# Designing a Three-Helix Minibinder Against an LEA-2 Domain Protein

## The surface and the starting design

The target is a late embryogenesis abundant (LEA-2) subgroup domain-containing protein from Xanthomonadaceae. The binder covers mainly one target helix, from G102 to G114, whose exposed face mixes small and greasy residues (M103, I106, A109, A113) with charged ones (R105, D110). Around it lie the loop K99 to E101, the strand residues V39, Q40 and G43, and a loop containing E154 and G155.

Target sequence: MKHALKLSLAATALALLAACGTGAKRVSPPSAAIQQLTVQANGDWTVDLRLHNFSSVSMRFDSVRLEVSVDEHTAGTLNATPAISIGPTAADVVKVSLKPEGMARIAVADALAGRRSLSYRLQGKVSATPEGASKPREFKVDDRSQLNPAPGLEGVLR

The binder is an 83-residue minibinder with three helices.

Starting design: QRRHRRRRRENKDFSREELERMFRRLERIARQLQKRIREAQEERRRGGGGGNPAARRALRFLAALLRFVLEDMPEVRRRLLAQ

The predicted pose of the binder on its target:
């Protein structure tokens, strides 16, 4: 009886240690992408900003400050305080408004008018707090991709 | 370290060369939009007046975008003439 109880307690302790070890947290830099860019009638942009959490834990996204460039023309800065939690390896979308600077505004109008691809770059910083952490972490972001005029959706690039 | 001014010239002070490129680009965009408006008008007519909602939405957007482009051209030209 005493030996069986000691073995049971030892097995339980080892299972708890194994569970902790197999559940080790991994915090990784997030990425950002433009899921969709909508040009409003007044020329302003609505950016559907897709944030991707590559960490193995939930991350609460506290703030975003990203410079947007299109075809190498600076458009301005996306500023947001999303206050959303994104689960492990998941993504979510934040809508951010932007009044684009002259050359970037023209580049998007050109792409829409000519039905051509538009290259973009997002660079700056994202602040996010890992689940269970007491302090936010700051991550540099520098992401590039392309948008295409959306068929059937005038003023939309995705 | 106050770096807020290093981007200001891209927003406010364009060179003559940049303004000329902007104006030529706006002219090209306006021509492309006028062509697309004509295409959407023709598509709407084929749809029996009010029968093509997509063509109607396209016309509203294209007209708004063309107006926006045409409002930019006089400003760019004024800056060129001030050079």
């Amino acid at each position: 009886m005493k030996h069986a109880l000691k073995l049971s307690l030892a097995a339980t302790a080892l299972a708890l240690l194994a569970a902790c070890g197999t559940g080790a947290k991994r915090v990784s830099p997030p990425s950002a992408a433009i899921q969709q860019l909508t040009v409003q009638a007044n020329g302003d942009w609505t950016v559907d900003l897709r944030l991707h959490n590559f960490s193995s834990v939930s991350m609460r996204f506290d703030s975003v400050r990203l410079e947007v460039s299109v075809d190498e023309h600076t458009a301005g800065t996306l500023n947001a305080t999303p206050a959303i939690s994104i689960g492990p390896t998941a993504a979510d979308v934040v809508k951010v408004s932007l009044k684009p600077e002259g050359m970037a505004r023209i580049a998007v109008a050109d792409a829409l008018a000519g039905r051509r691809s538009l290259s973009y770059r997002l660079q700056g910083k994202v602040s996010a707090t890992p689940e269970g952490a007491s302090k936010p972490r700051e991550f540099k972001v520098d992401d590039r991709s392309q948008l295409n005029p959306a068929p059937g959706l005038e003023g939309v690039l995705r | 370290q106050r770096r807020h001014r290093r981007r200001r010239r891209e927003n406010k002070d364009f060179s003559r060369e940049e303004l000329e490129r902007m104006f030529r680009r706006l002219e090209r965009i306006a021509r492309q939009l006028q062509k697309r408006i004509r295409e959407a008008q023709e598509e709407r007519r084929r749809g029996g007046g009010g029968g093509n909602p997509a063509a109607r939405r396209a016309l509203r957007f294209l007209a708004a975008l063309l107006r926006f482009v045409l409002e930019d051209m006089p400003e760019v030209r004024r800056r060129l003439l001030a050079q």

In this design, binder helix 2 runs along the target helix. Its M22, L26 and L33 cover M103, I106 and A113, while R25 and R28 pair with D110, and R36 and E39 reach E154 and R115. From binder helix 3, F61 packs against E154 and G155, L65 meets A109, F68 covers N42 and G43, and D72 pairs with R105.

All structures and changes in binding described here are computed, not measured. Each mutant is compared with the current lead and replaces it only if its predicted binding is better.

## L33->I + L65->K

The double mutant L33->I + L65->K is expected to be a much weaker binder. In the lead, L33 packs on the target's A113 and L65 on its A109. The model finds no reliable placement for the mutant, so its new contacts cannot be read. Lysine is the more suspect change, since it brings a charge to a small, nonpolar alanine, but the two mutations are not separated.

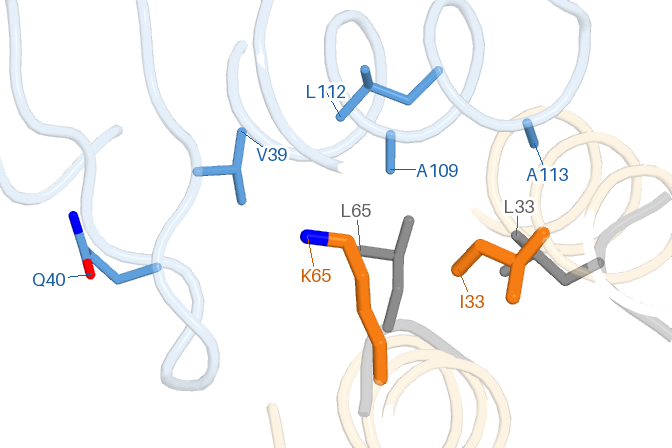
L33->I and L65->K laid onto the earlier design's pose, with old side chains in gray, new ones in orange and target residues V39, Q40, A109, L112 and A113 in blue. Only one of the repeated predictions is pictured each time, with dashes for its possible hydrogen bonds; a bond that most other predictions lack is treated as absent in the text.

## I29->L + F61->Y

Together, I29->L and F61->Y are predicted to be strongly damaging. I29 sits in helix 2 against the target's D110, and F61 in helix 3 against E154 and G155. No dependable pose emerges for the mutant. Tyrosine adds a polar hydroxyl to the ring, which may suit this packed site poorly, though leucine at 29 could equally be at fault.

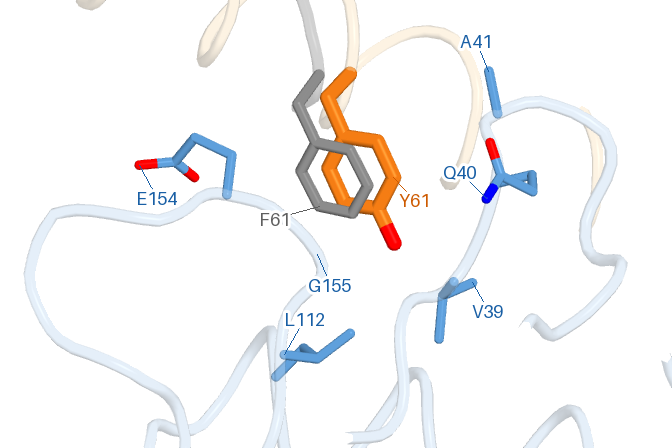
F61->Y beside target residues V39, Q40, A41, L112, E154 and G155.

## R28->V + R36->L

With R28->V and R36->L, predicted binding is greatly reduced. Both arginines lie in helix 2. R28 forms a salt bridge with the target's D110, while R36 forms one with E154, packs on R115 and hydrogen-bonds through its side chain to the backbone of L112. Valine and leucine can form neither salt bridges nor side-chain hydrogen bonds, a likely reason for the loss. The mutant's own pose is too uncertain to show more.

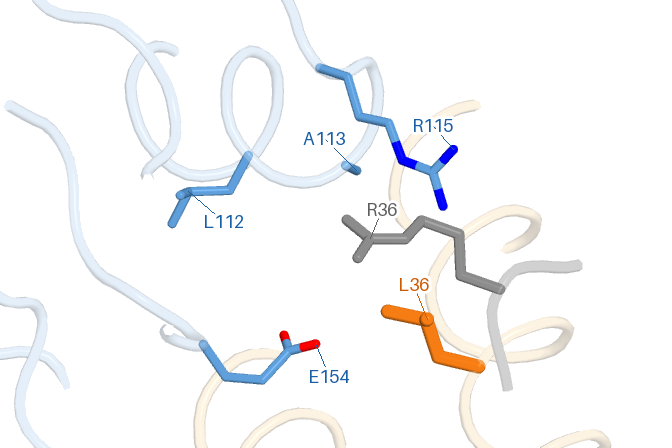
R36->L beside target residues L112, A113, R115 and E154.

## M22->V + R36->Y

The modelled interaction gets far weaker with M22->V + R36->Y. M22 packs on the target's M103, and valine offers a shorter side chain there. At 36, tyrosine could still hydrogen-bond but has no positive charge to offer E154. Either change could contribute, and the prediction settles on no clear arrangement that would tell them apart.

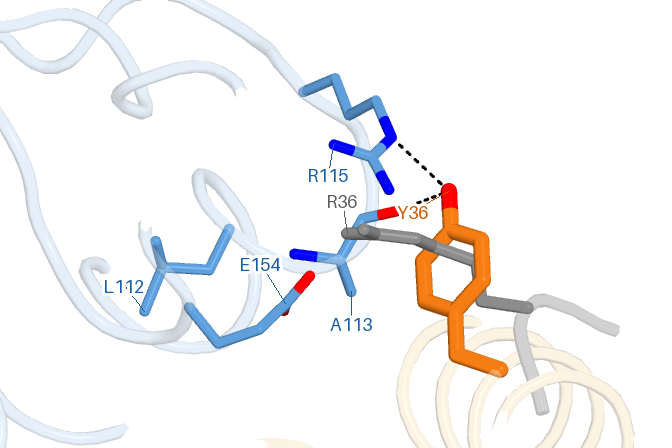
R36->Y beside target residues L112, A113, R115 and E154.

## R25->E + F61->Y

For R25->E + F61->Y, the predicted effect is strongly negative. R25, in helix 2, packs on the target's I106 and D110 and forms a salt bridge with D110. Glutamate would set a negative charge near another negative charge, so repulsion is a plausible cause. F61->Y is present too, again in a mutant without a trustworthy pose.

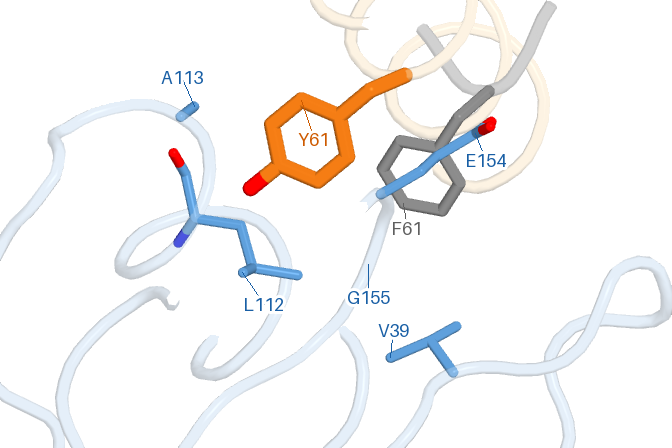
F61->Y beside target residues V39, L112, A113, E154 and G155.

## R25->Y + F61->N

The pair R25->Y and F61->N is expected to bind more weakly than the lead. Tyrosine removes the positive charge that R25 offers the target's D110, and asparagine replaces a large aromatic ring near E154 and G155 with a small polar group. Both losses are plausible causes, but the model gives no firm interface from which to weigh them.

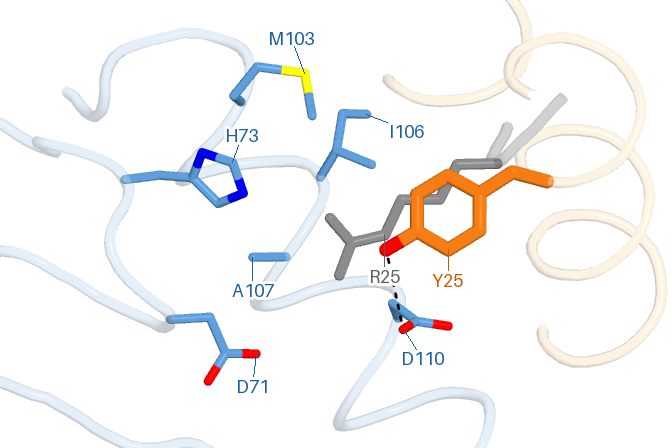
R25->Y beside target residues D71, H73, M103, I106, A107 and D110.

## R36->L + A64->N

Mutating R36->L and A64->N is predicted to be damaging. R36 again gives up its charge and its hydrogen bond to the backbone of the target's L112. A64, in helix 3, makes only slight contact with the target's A41, so it has less to lose, although the bulkier, polar asparagine could still disturb the fit. The mutant's pose remains unresolved.

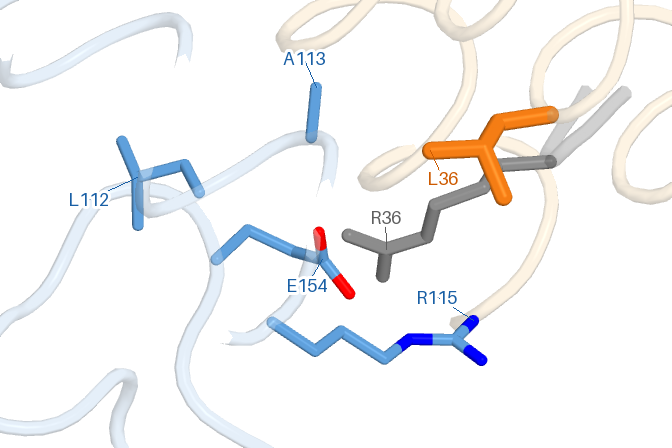
R36->L beside target residues L112, A113, R115 and E154.

## Q32->E + G51->E

Predicted binding is essentially unchanged by Q32->E + G51->E, and the lead stays as it is. Q32, in helix 2, packs on the target's A113; glutamate is similar in size and keeps a lighter contact with A113 and G114. G51 lies in a loop that has no steady contact with the target before or after mutation, which fits the small effect.

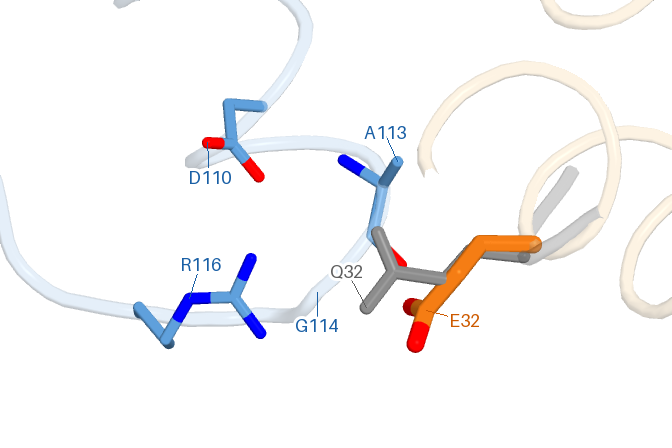
Q32->E beside target residues D110, A113, G114 and R116.

## N11->F + L62->F

N11->F + L62->F is expected to be a stronger binder, and both mutations are carried forward. N11, in helix 1, has no steady target contact, while F11 lightly meets R105. In helix 3, L62 only grazes E154, whereas F62 packs on it. Nearby, R6 now packs on the target's K99 and E10 on its E101, though R36 loses its salt bridge with E154. The larger aromatic surface may account for the gain, but the two phenylalanines are not tested apart.

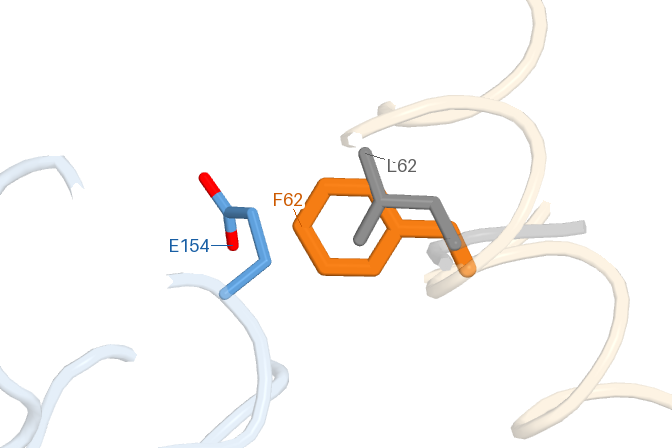
L62->F beside target residue E154.

## R67->I + F68->W

The mutations R67->I and F68->W are predicted to be tolerated without benefit, so neither is kept. R67 makes no steady target contact, and neither does I67. F68, in helix 3, packs on the target's A41, N42 and G43; W68 keeps only N42. The packing of R6 on K99 and of E10 on E101 also disappears. These losses would suggest a weaker mutant, so the contacts do not explain the neutral result.

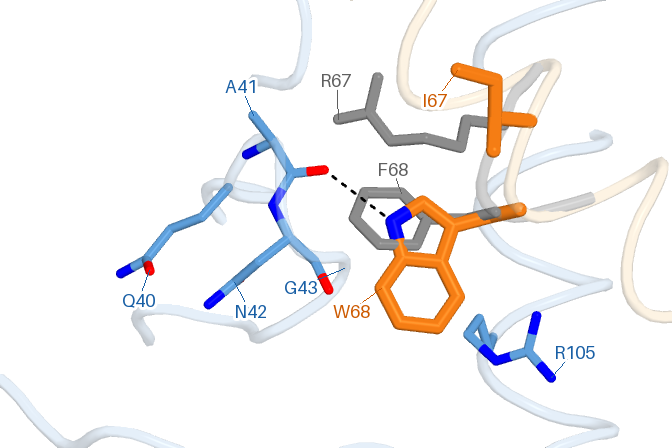
F68->W and R67->I beside target residues Q40, A41, N42, G43 and R105.

## R6->Y + V69->W

In the R6->Y + V69->W mutant, predicted binding is severely reduced. R6, in helix 1, packs on the target's K99 and hydrogen-bonds through its side chain to the backbones of K99 and P100. V69, in helix 3, touches A109 only lightly. Tryptophan is much larger than valine and may crowd that site, but the loss of R6 is an equally open explanation, and the mutant's pose is unclear.

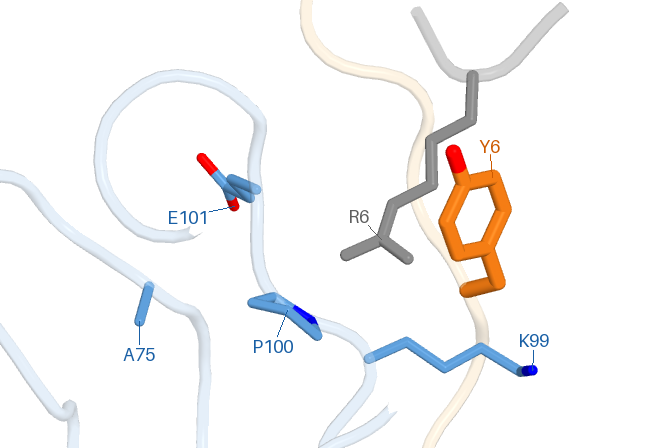
R6->Y laid onto the earlier design's pose, beside target residues A75, K99, P100 and E101.

## M22->I + Q32->E

M22->I + Q32->E is predicted to be highly advantageous, and the pair joins the lead. I22 still packs on the target's M103 but gives up I106, which F11 now covers. E32 keeps its packing on A113 and forms a salt bridge with R116, despite sitting near the like-charged D110. The new charge pair is a plausible contributor. Q32->E made little difference in its earlier pairing, however, so the gain may depend on I22 or on the changed lead.

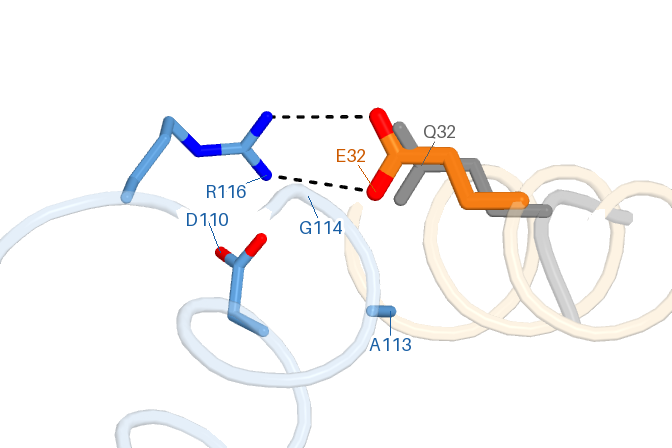
Q32->E beside target residues D110, A113, G114 and R116.

## E10->D + F68->Q

Combining E10->D with F68->Q improves predicted binding, and both changes are retained. D10, in helix 1, keeps the salt bridge with the target's R105 and the side-chain hydrogen bond to the backbone of G102, losing only its packing on E101. Q68 makes just light contact with Q40, A41, N42, G43 and R105, where F68 packed more firmly. A polar side chain may suit this partly polar patch, but the contacts do not clearly account for the gain.

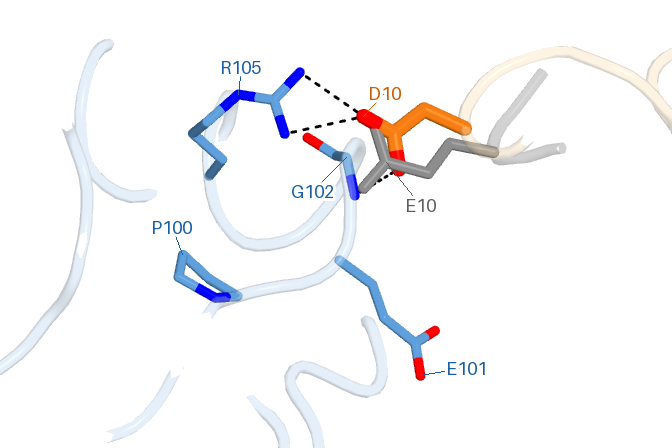
E10->D beside target residues P100, E101, G102 and R105.

## D10->Q + N52->A

The outcome for D10->Q + N52->A is level with the current lead, which stands. Q10 replaces the salt bridge to the target's R105 with a hydrogen bond, and still hydrogen-bonds to the backbone of G102. That retained polar contact may be why the lost charge costs little. N52 is a loop residue without steady target contact, as is A52.

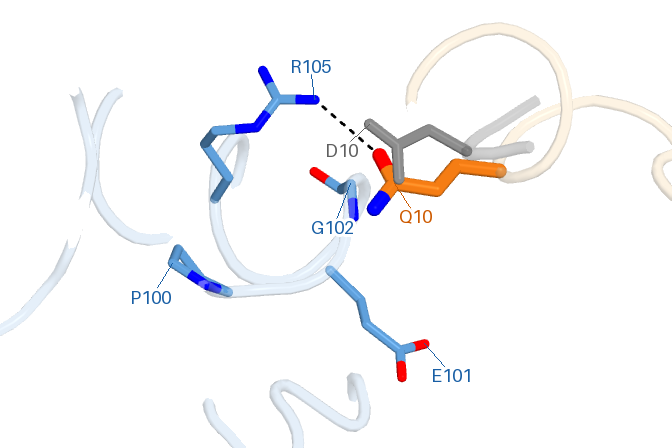
D10->Q beside target residues P100, E101, G102 and R105.

## D10->Q + R25->Y

Pairing D10->Q with R25->Y makes the modelled interaction much weaker. Y25 still packs on the target's I106 and D110 and hydrogen-bonds to D110, but the salt bridge is gone. Q10 keeps only its packing on G102. Because D10->Q was tolerated beside N52->A, suspicion falls on R25->Y, with the missing positive charge a likely reason.

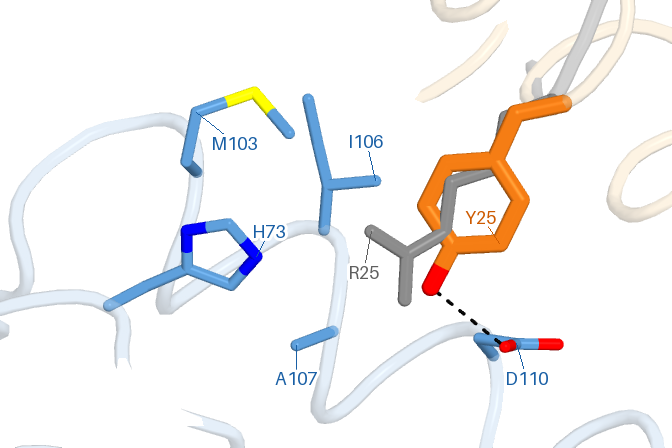
R25->Y beside target residues H73, M103, I106, A107 and D110.

## F62->E + V69->E

Replacing F62 and V69 with glutamate, F62->E + V69->E, is predicted to be severely damaging. F62 packs on the target's E154, so E62 would bring like charges together. V69 lies lightly against A109, a nonpolar neighbor that offers a charge nothing. The model reaches no settled pose, and the two effects cannot be divided.

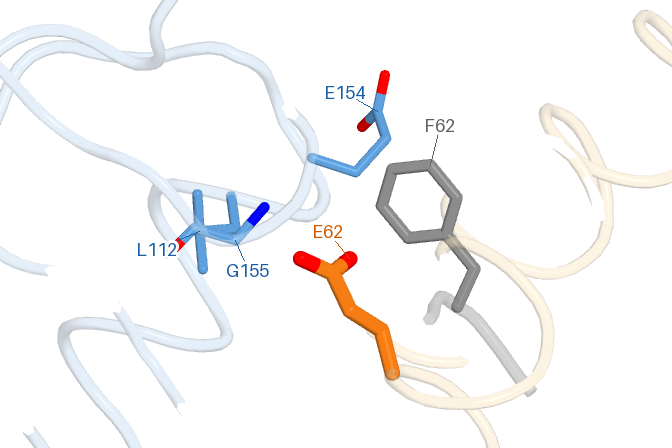
F62->E laid onto the earlier design's pose, beside target residues L112, E154 and G155.

## L65->V + D72->N

L65->V + D72->N is expected to be a far weaker binder. The smaller V65 keeps A109 but loses the target's L112. N72 lacks the charge for D72's salt bridge with R105 and makes no steady contact; D10's salt bridge with R105 vanishes as well. A new hydrogen bond from Q68 to the backbone of N42 does not make up for this. Lost charge pairing is a reasonable explanation, with lost packing possibly adding to it.

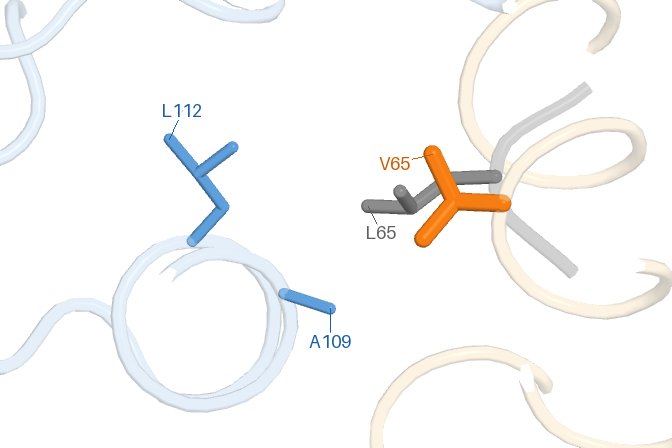
L65->V beside target residues A109 and L112.

## I22->M + L33->M

With I22->M and L33->M, the predicted effect is strongly negative. Both methionines keep their predecessors' packing, on the target's M103 and A113, and R36 even regains its salt bridge with E154. Yet D10 loses its salt bridge with R105, and E39 its own with R115. Those lost charge pairs may matter, but the contacts at 22 and 33 do not themselves explain so large a drop.

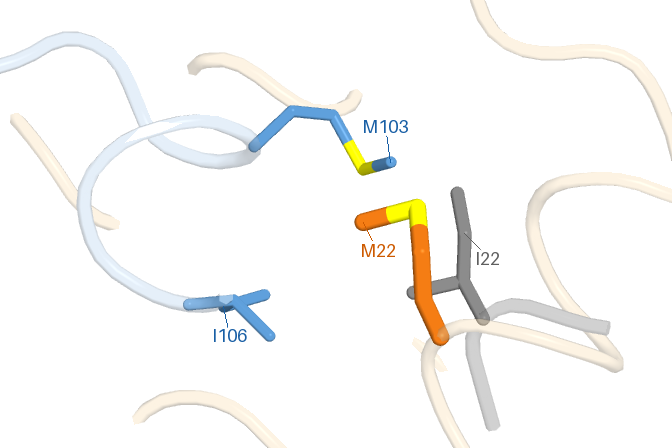
I22->M beside target residues M103 and I106.

## The final design

The best design is the lead that formed with E10->D + F68->Q. It also carries N11->F, L62->F, M22->I and Q32->E, and is predicted to bind far better than the starting design.

Final design: QRRHRRRRRDFKDFSREELERIFRRLERIARELQKRIREAQEERRRGGGGGNPAARRALRFFAALLRQVLEDMPEVRRRLLAQ

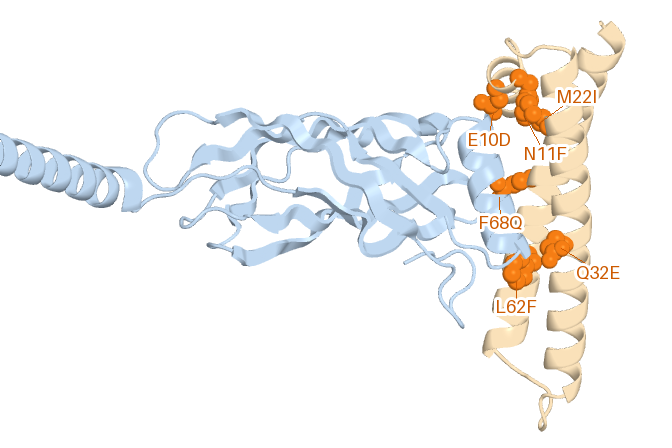
The whole final complex, with the target in pale blue, the binder in pale orange and the side chains that differ from the start as orange spheres.

## What this target wants from a binder

The predictions favor a greasy ridge on binder helix 2 along the target helix: isoleucine at 22 facing M103, leucine at 26 over I106, and leucine at 33 on A113. Valine or methionine at 22, and isoleucine or methionine at 33, appear only in weaker pairs, so the preference is suggestive rather than proven.

Charge should match along the same helix. Arginine at 25 suits D110, and both glutamate and tyrosine there accompany losses. Arginine at 36 looks equally worth keeping, since every mutant with leucine or tyrosine there is weaker. Glutamate at 32 is acceptable and perhaps helpful.

On helix 3, phenylalanine at 61 and 62 and leucine at 65 are favored near E154, G155, A109 and L112. Charge at 62 or 65 is best avoided, as are polar replacements at 61, though each was tested alongside another change. Position 68 is more forgiving, accepting tryptophan and glutamine in the pairs tried.

Around R105, acids at 10 and 72 are favored. Glutamine at 10 can be tolerated, whereas asparagine at 72 appears only in a much weaker pair. The loop positions 51 and 52 make no steady contact and offer little to gain.